# Side-chain replacements in a minibinder against a bacterial lysozyme

The target was a bacterial lysozyme, possibly a single domain of it.

Target sequence: MESPNTNNFKKGIAFITSWETLKLKAYDDPAFATIGYGHLIAKRTCRSLKNNKTIIWPVNGITEQEFLNGINEERATEIFVEDLKIFEEGVRNKVTVPLYQYEFDALVSFLFNCGVDVVAPKLFEKLNKGDYSNAALEMDIVKSNNIILKGLVDRRAKERDIFNNNNYVNHK

Starting minibinder: MSLKEWLRRNLHSFRDIVEFLKEKAKKLPDEEAKELVRIAAEEHKLTKEEREAIEDAVEEVAEELRAQ

All structures and effects described here were predicted by computation, and none was measured by experiment.

## 1. F14E and E59Q

The F14E/E59Q form of the binder was predicted to grip the target less tightly than the starting design, which remained the template. In the binder, Phe14 of helix 2 had rested against target Ala31 and Phe32, and Glu59 of helix 4 had formed a salt bridge with target Arg47. The variant had no reliable bound structure. Putting charge on a nonpolar patch and removing an ion pair could both have hurt.

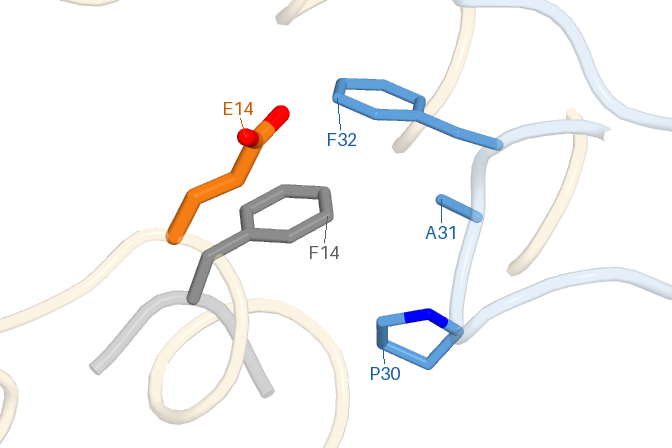
F14E beside target Pro30, Ala31 and Phe32, with the old side chain gray, the new one orange and target residues blue. Throughout, dashed lines are the polar contacts of just the one model drawn; the text follows the consensus of the predictions, so the two can differ.

## 2. K27V and E60M

The predicted effect of K27V with E60M was favorable for binding. Binder position 27, in helix 2, made no lasting target contact in either form. Glu60, in helix 4, had lain against target Arg47 but also near the negative target Asp28. Met60 kept the Arg47 contact without that charge. Relief of repulsion was the likeliest explanation, although the replacements were not tested separately. This variant became the template.

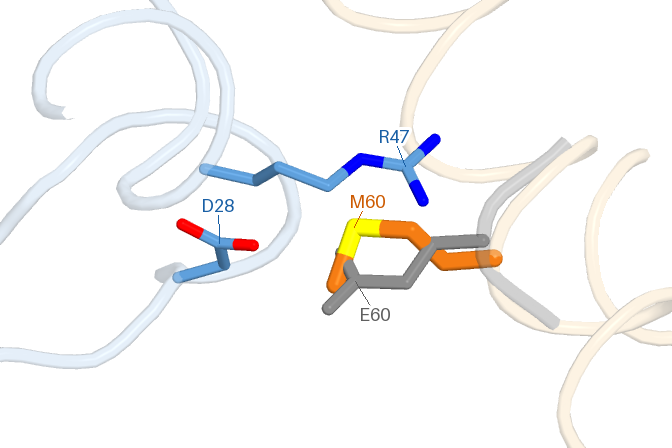
E60M with target Asp28 and Arg47.

## 3. A57I

For the A57I variant, predicted affinity rose relative to the template. Ala57, in binder helix 4, had only grazed target Ala31 and Thr45. Isoleucine packed against both and reached target Asp28. Binder Phe14 also gained contact with target Pro30, and Met60 with target Thr45. The larger, branched side chain apparently filled spare room, and it was carried forward.

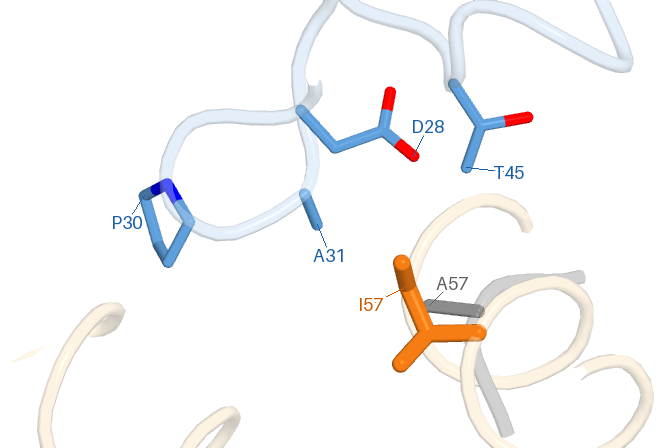
A57I among target Asp28, Pro30, Ala31 and Thr45.

## 4. V18A and A53E

Carrying V18A and A53E, the binder was predicted to bind far more weakly than the template. Val18 in helix 2 had covered target Pro30 and Ala31, while Ala53 in helix 4 had sat against target Ala31 and Phe32. No dependable complex emerged. Trimming one nonpolar contact and forcing a carboxylate into another were both plausible causes. Neither replacement was kept.

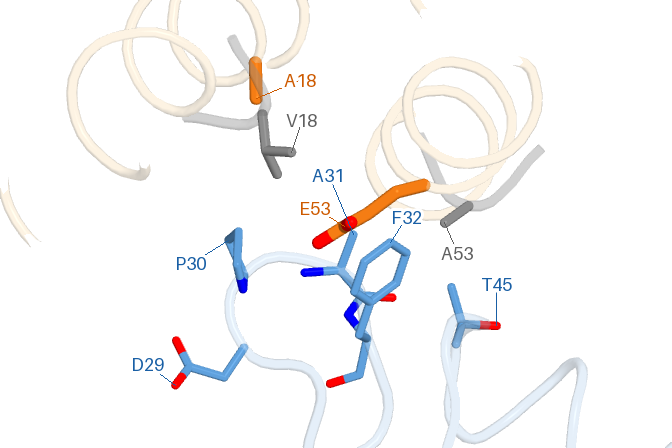
A53E and V18A, laid onto the earlier design's pose, with target Asp29, Pro30, Ala31, Phe32 and Thr45.

## 5. H12F

Introduced into the binder, H12F left the predicted affinity about the same. Histidine and phenylalanine at this loop position both leaned on target Asn145, suggesting that the contact did not depend on histidine's polar atoms. The template retained His12.

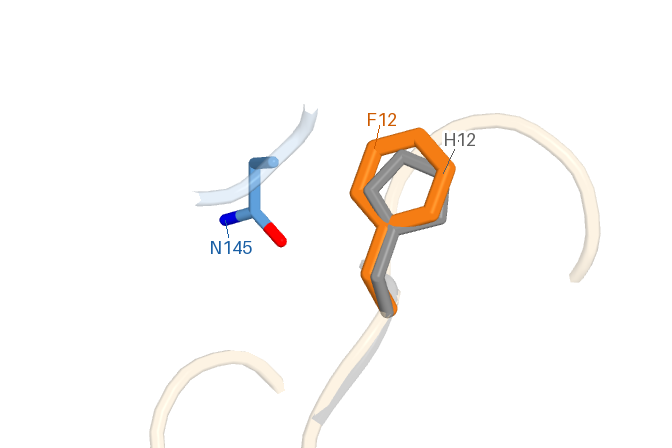
H12F next to target Asn145.

## 6. T47S

In terms of predicted binding, T47S was neither a clear gain nor a clear loss. Neither threonine nor serine in this binder loop engaged the target consistently, so removing a methyl group presumably mattered little. Thr47 stayed.

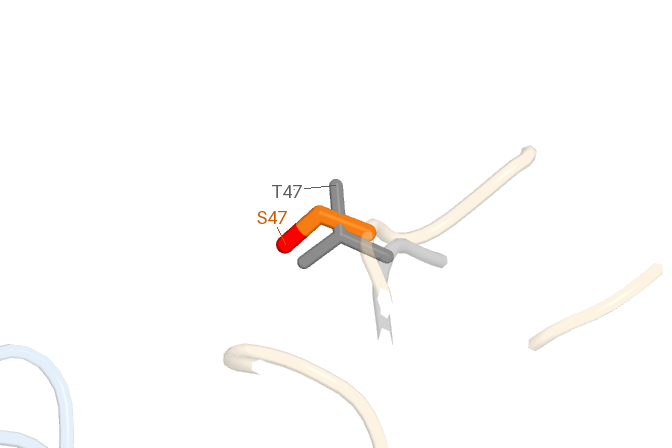
T47S, with no target residue close enough to be drawn.

## 7. D16T and E49Y

The D16T/E49Y form was modelled as holding the target less tightly. Asp16, in binder helix 2, had made a hydrogen bond to target Asn145, whereas threonine had no stable contact. In helix 4, Tyr49 lay against target Lys43 as glutamate had. The lost hydrogen bond may have mattered, as may the loss of negative charge near the lysine. The template was unchanged.

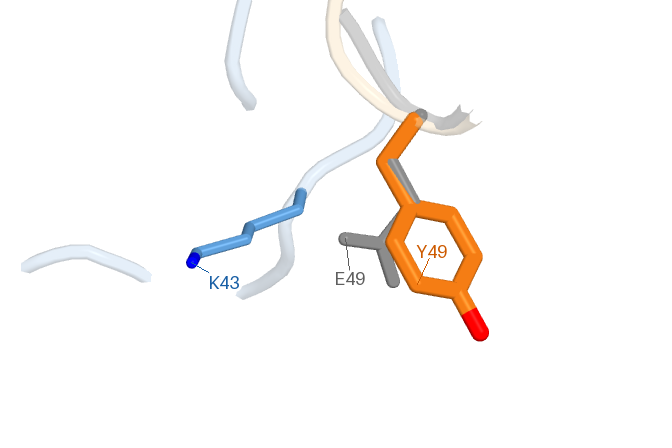
E49Y beside target Lys43.

## 8. R15L and E49D

Together, R15L and E49D had an unfavorable predicted effect on binding. Leucine at position 15 of binder helix 2 preserved the packing on target Pro30 but could not reproduce arginine's salt bridge with target Asp29. Binder Asp49 kept both its charge and its contact with target Lys43. The missing ion pair was therefore the more likely cause, and both replacements were dropped.

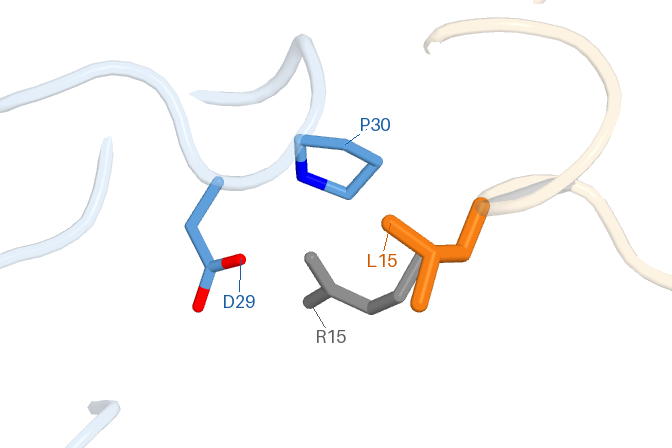
R15L with target Asp29 and Pro30.

## 9. D56S

For the D56S variant, computed affinity fell. Asp56, in binder helix 4, had packed against and hydrogen-bonded to target Thr45 while forming a salt bridge with target Arg47. Serine maintained the Thr45 interactions but lost the bridge. Because this replacement came alone, it gave good grounds to infer that the charge mattered. Asp56 was retained.

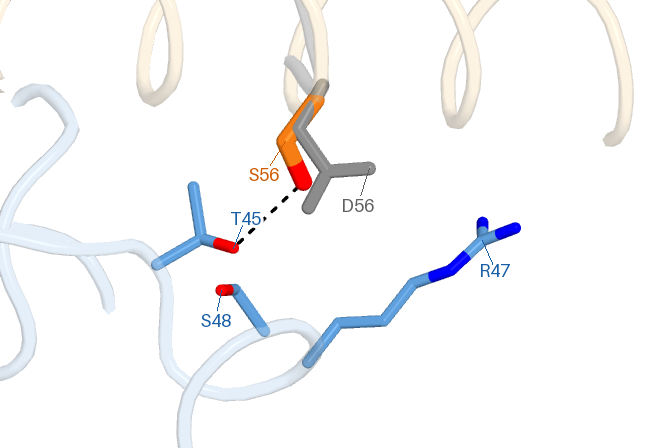
D56S with target Thr45, Arg47 and Ser48.

## 10. E49A and E59M

With E49A and E59M, the binder was expected to bind about as strongly as the template. Binder Ala49 gave up the packing on target Lys43 and only brushed that residue and target Phe32. Binder Glu59 by now scarcely reached target Arg47, and methionine made no persistent contact. Binder Val18 also lost contact with target Ala31. Both glutamates seemed dispensable, but the variant offered no gain and was not adopted.

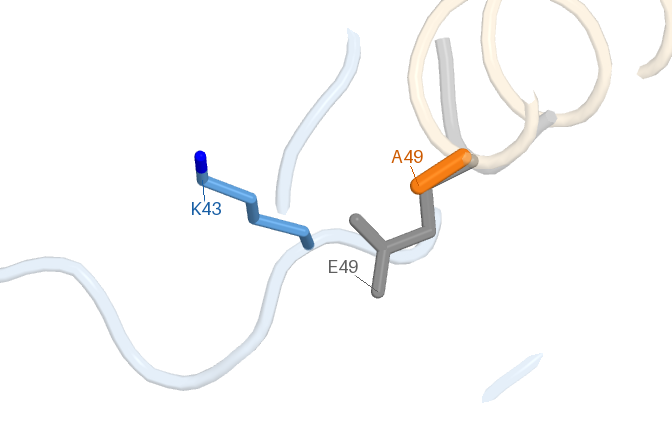
E49A near target Lys43.

## 11. A53L and E59T

Introducing A53L and E59T severely compromised the predicted affinity, and no trustworthy bound arrangement was found. Binder Glu59 had been marginal at target Arg47, which directed suspicion to binder position 53. Leucine is nonpolar like alanine, so the problem may have been too little room against target Ala31 and Phe32. The template stood.

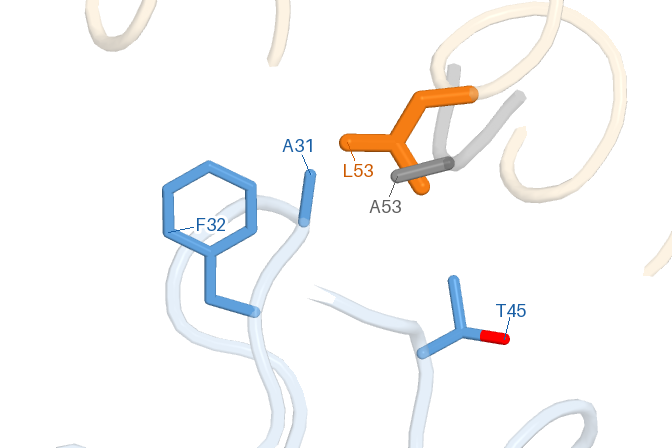
A53L with target Ala31, Phe32 and Thr45.

## 12. D56E and E59M

In predicted binding, D56E with E59M was a step backward. Binder Glu56 kept the salt bridge to target Arg47 and the packing on target Thr45, but lost the hydrogen bond to Thr45. Met59 again had no regular contact. Elsewhere, binder Val18 lost target Ala31, and Met60 lost target Thr45. Since E59M had been tolerated in variant 10, glutamate's extra methylene probably spoiled the fit at position 56. The pair was discarded.

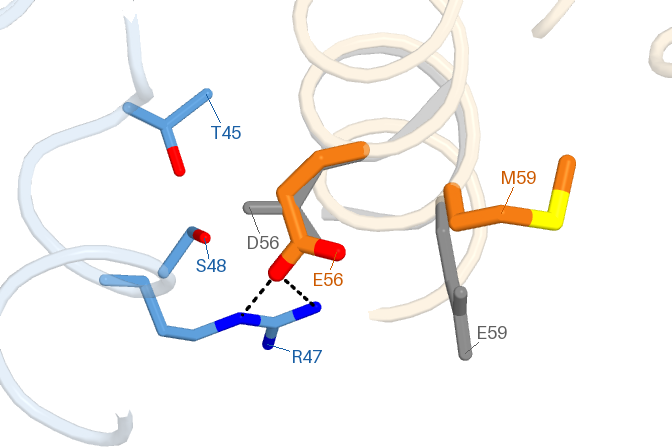
D56E and E59M with target Thr45, Arg47 and Ser48.

## 13. A53M and E63F

The A53M/E63F form was predicted to grip the target far less tightly, and could not be placed on it with confidence. Phenylalanine removed the charge with which Glu63, in binder helix 4, had paired with target Arg47. Methionine added bulk where binder Ala53 had met target Ala31 and Phe32. This echoed the other enlargements of position 53, though each had come with a second replacement. Neither change was kept.

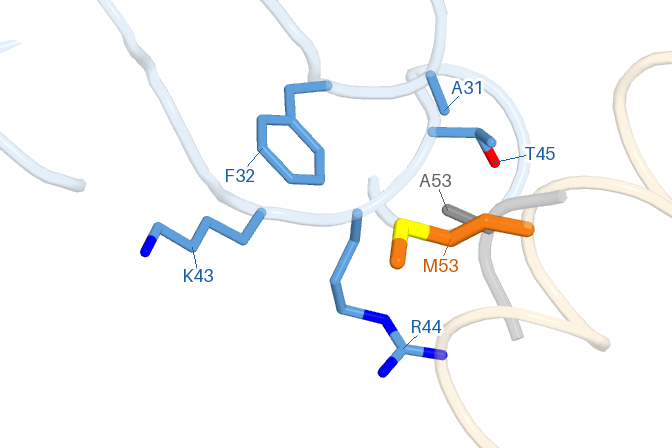
A53M with target Ala31, Phe32, Lys43, Arg44 and Thr45.

## 14. I57D and E63D

The computed effect of I57D with E63D was strongly unfavorable, with no credible bound structure. Binder Ile57 had fitted among target Asp28, Ala31 and Thr45. Aspartate there would sacrifice nonpolar packing and bring like charge toward Asp28. The shorter binder Asp63 might also have struggled to reach target Arg47. The template stayed as it was.

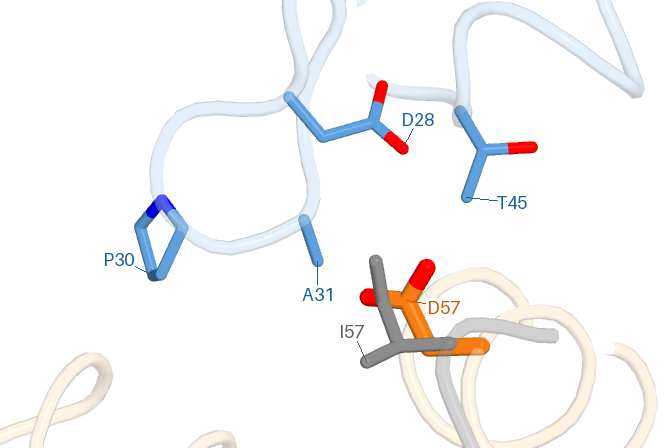
I57D among target Asp28, Pro30, Ala31 and Thr45.

## 15. E63L

For the E63L variant, predicted affinity stayed roughly level. Binder Leu63 lost the salt bridge and hardly touched target Arg47, but Glu59, one helical turn away, formed a bridge to that arginine. The neighboring carboxylate apparently compensated. The template kept Glu63.

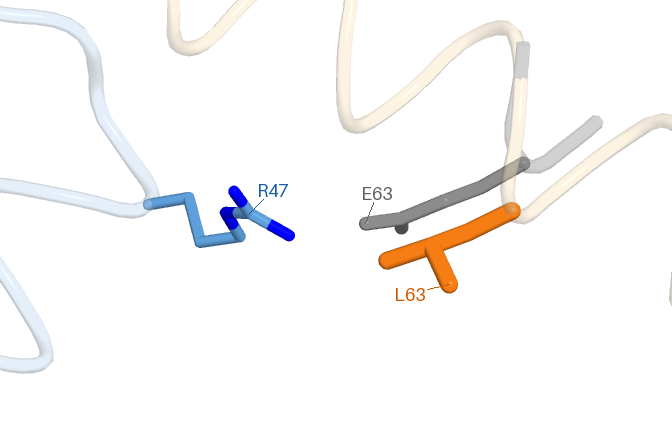
E63L beside target Arg47.

## 16. V18K and D56E

Bearing V18K and D56E, the binder was predicted to bind much more weakly, and its position on the target was uncertain. Lysine put a long, charged side chain where binder Val18 had packed on target Pro30 and Ala31. Glutamate lengthened the binder residue that linked target Thr45 and Arg47. D56E had accompanied a smaller loss in variant 12, so the lysine probably added to the damage. Both were set aside.

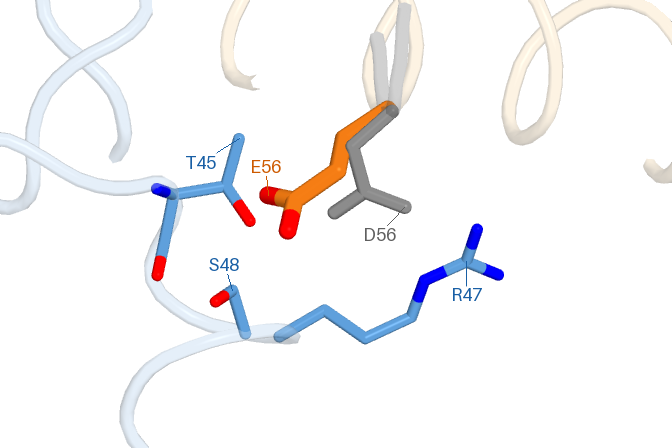
D56E, laid onto the earlier design's pose, with target Thr45, Arg47 and Ser48.

## 17. A40V and H44F

Introduced together, A40V and H44F improved the predicted affinity. Both positions lay in binder helix 3, and neither made sustained target contact before or after, so the contacts did not explain the gain. More hydrophobic side chains might have stabilized the binder's own fold, but this was conjecture. The variant became the template.

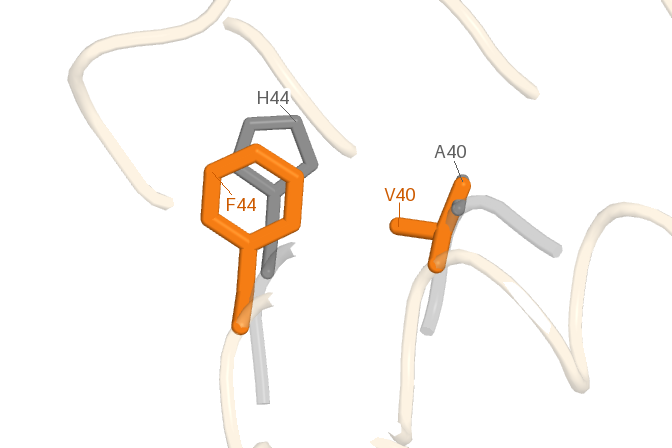
A40V and H44F, with no target residue close enough to be drawn.

## The resulting design

The best design overall carried K27V, A40V, H44F, A57I and E60M. It was predicted to bind far better than the starting design, with a confidently modelled interface.

Final sequence: MSLKEWLRRNLHSFRDIVEFLKEKAKVLPDEEAKELVRIVAEEFKLTKEEREAIEDIVEMVAEELRAQ

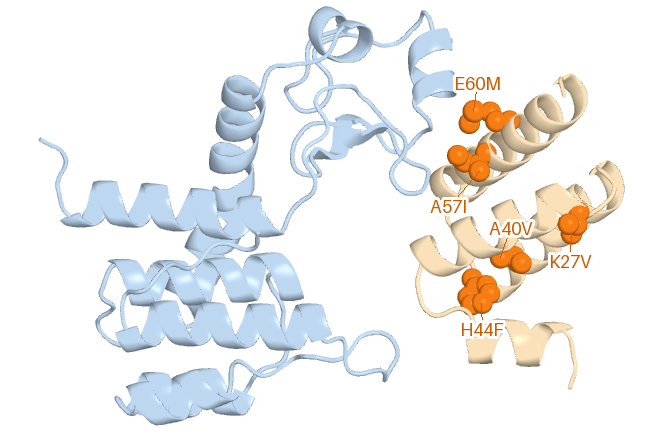
The final complex, with the target pale blue, the binder pale orange and side chains that differ from the start as orange spheres.

## What the predictions favored against this target

The predictions favored nonpolar cover for target Pro30, Ala31 and Phe32, supplied by binder Phe14, Val18 and Ala53. Size appeared to matter by position: isoleucine improved on alanine at 57, whereas every variant with a larger residue at 53 fared far worse.

Around this patch, they favored complementary charges: binder Arg15 for target Asp29, and binder Asp56, whose length and charge suited both target Thr45 and Arg47. Arg47 also paired with a binder glutamate at 63 or 59. Near target Asp28, uncharged Ile57 and Met60 were preferred.

Binder positions 12 and 49 appeared more tolerant, and the hydrogen bond from binder Asp16 to target Asn145 did not persist in the final model. The changes to avoid, mostly inferred from paired replacements, were bulk at binder position 53, charge at 14, 18 or 53, acids at 57 or 60, shrinking Val18, and loss of Arg15 or Asp56.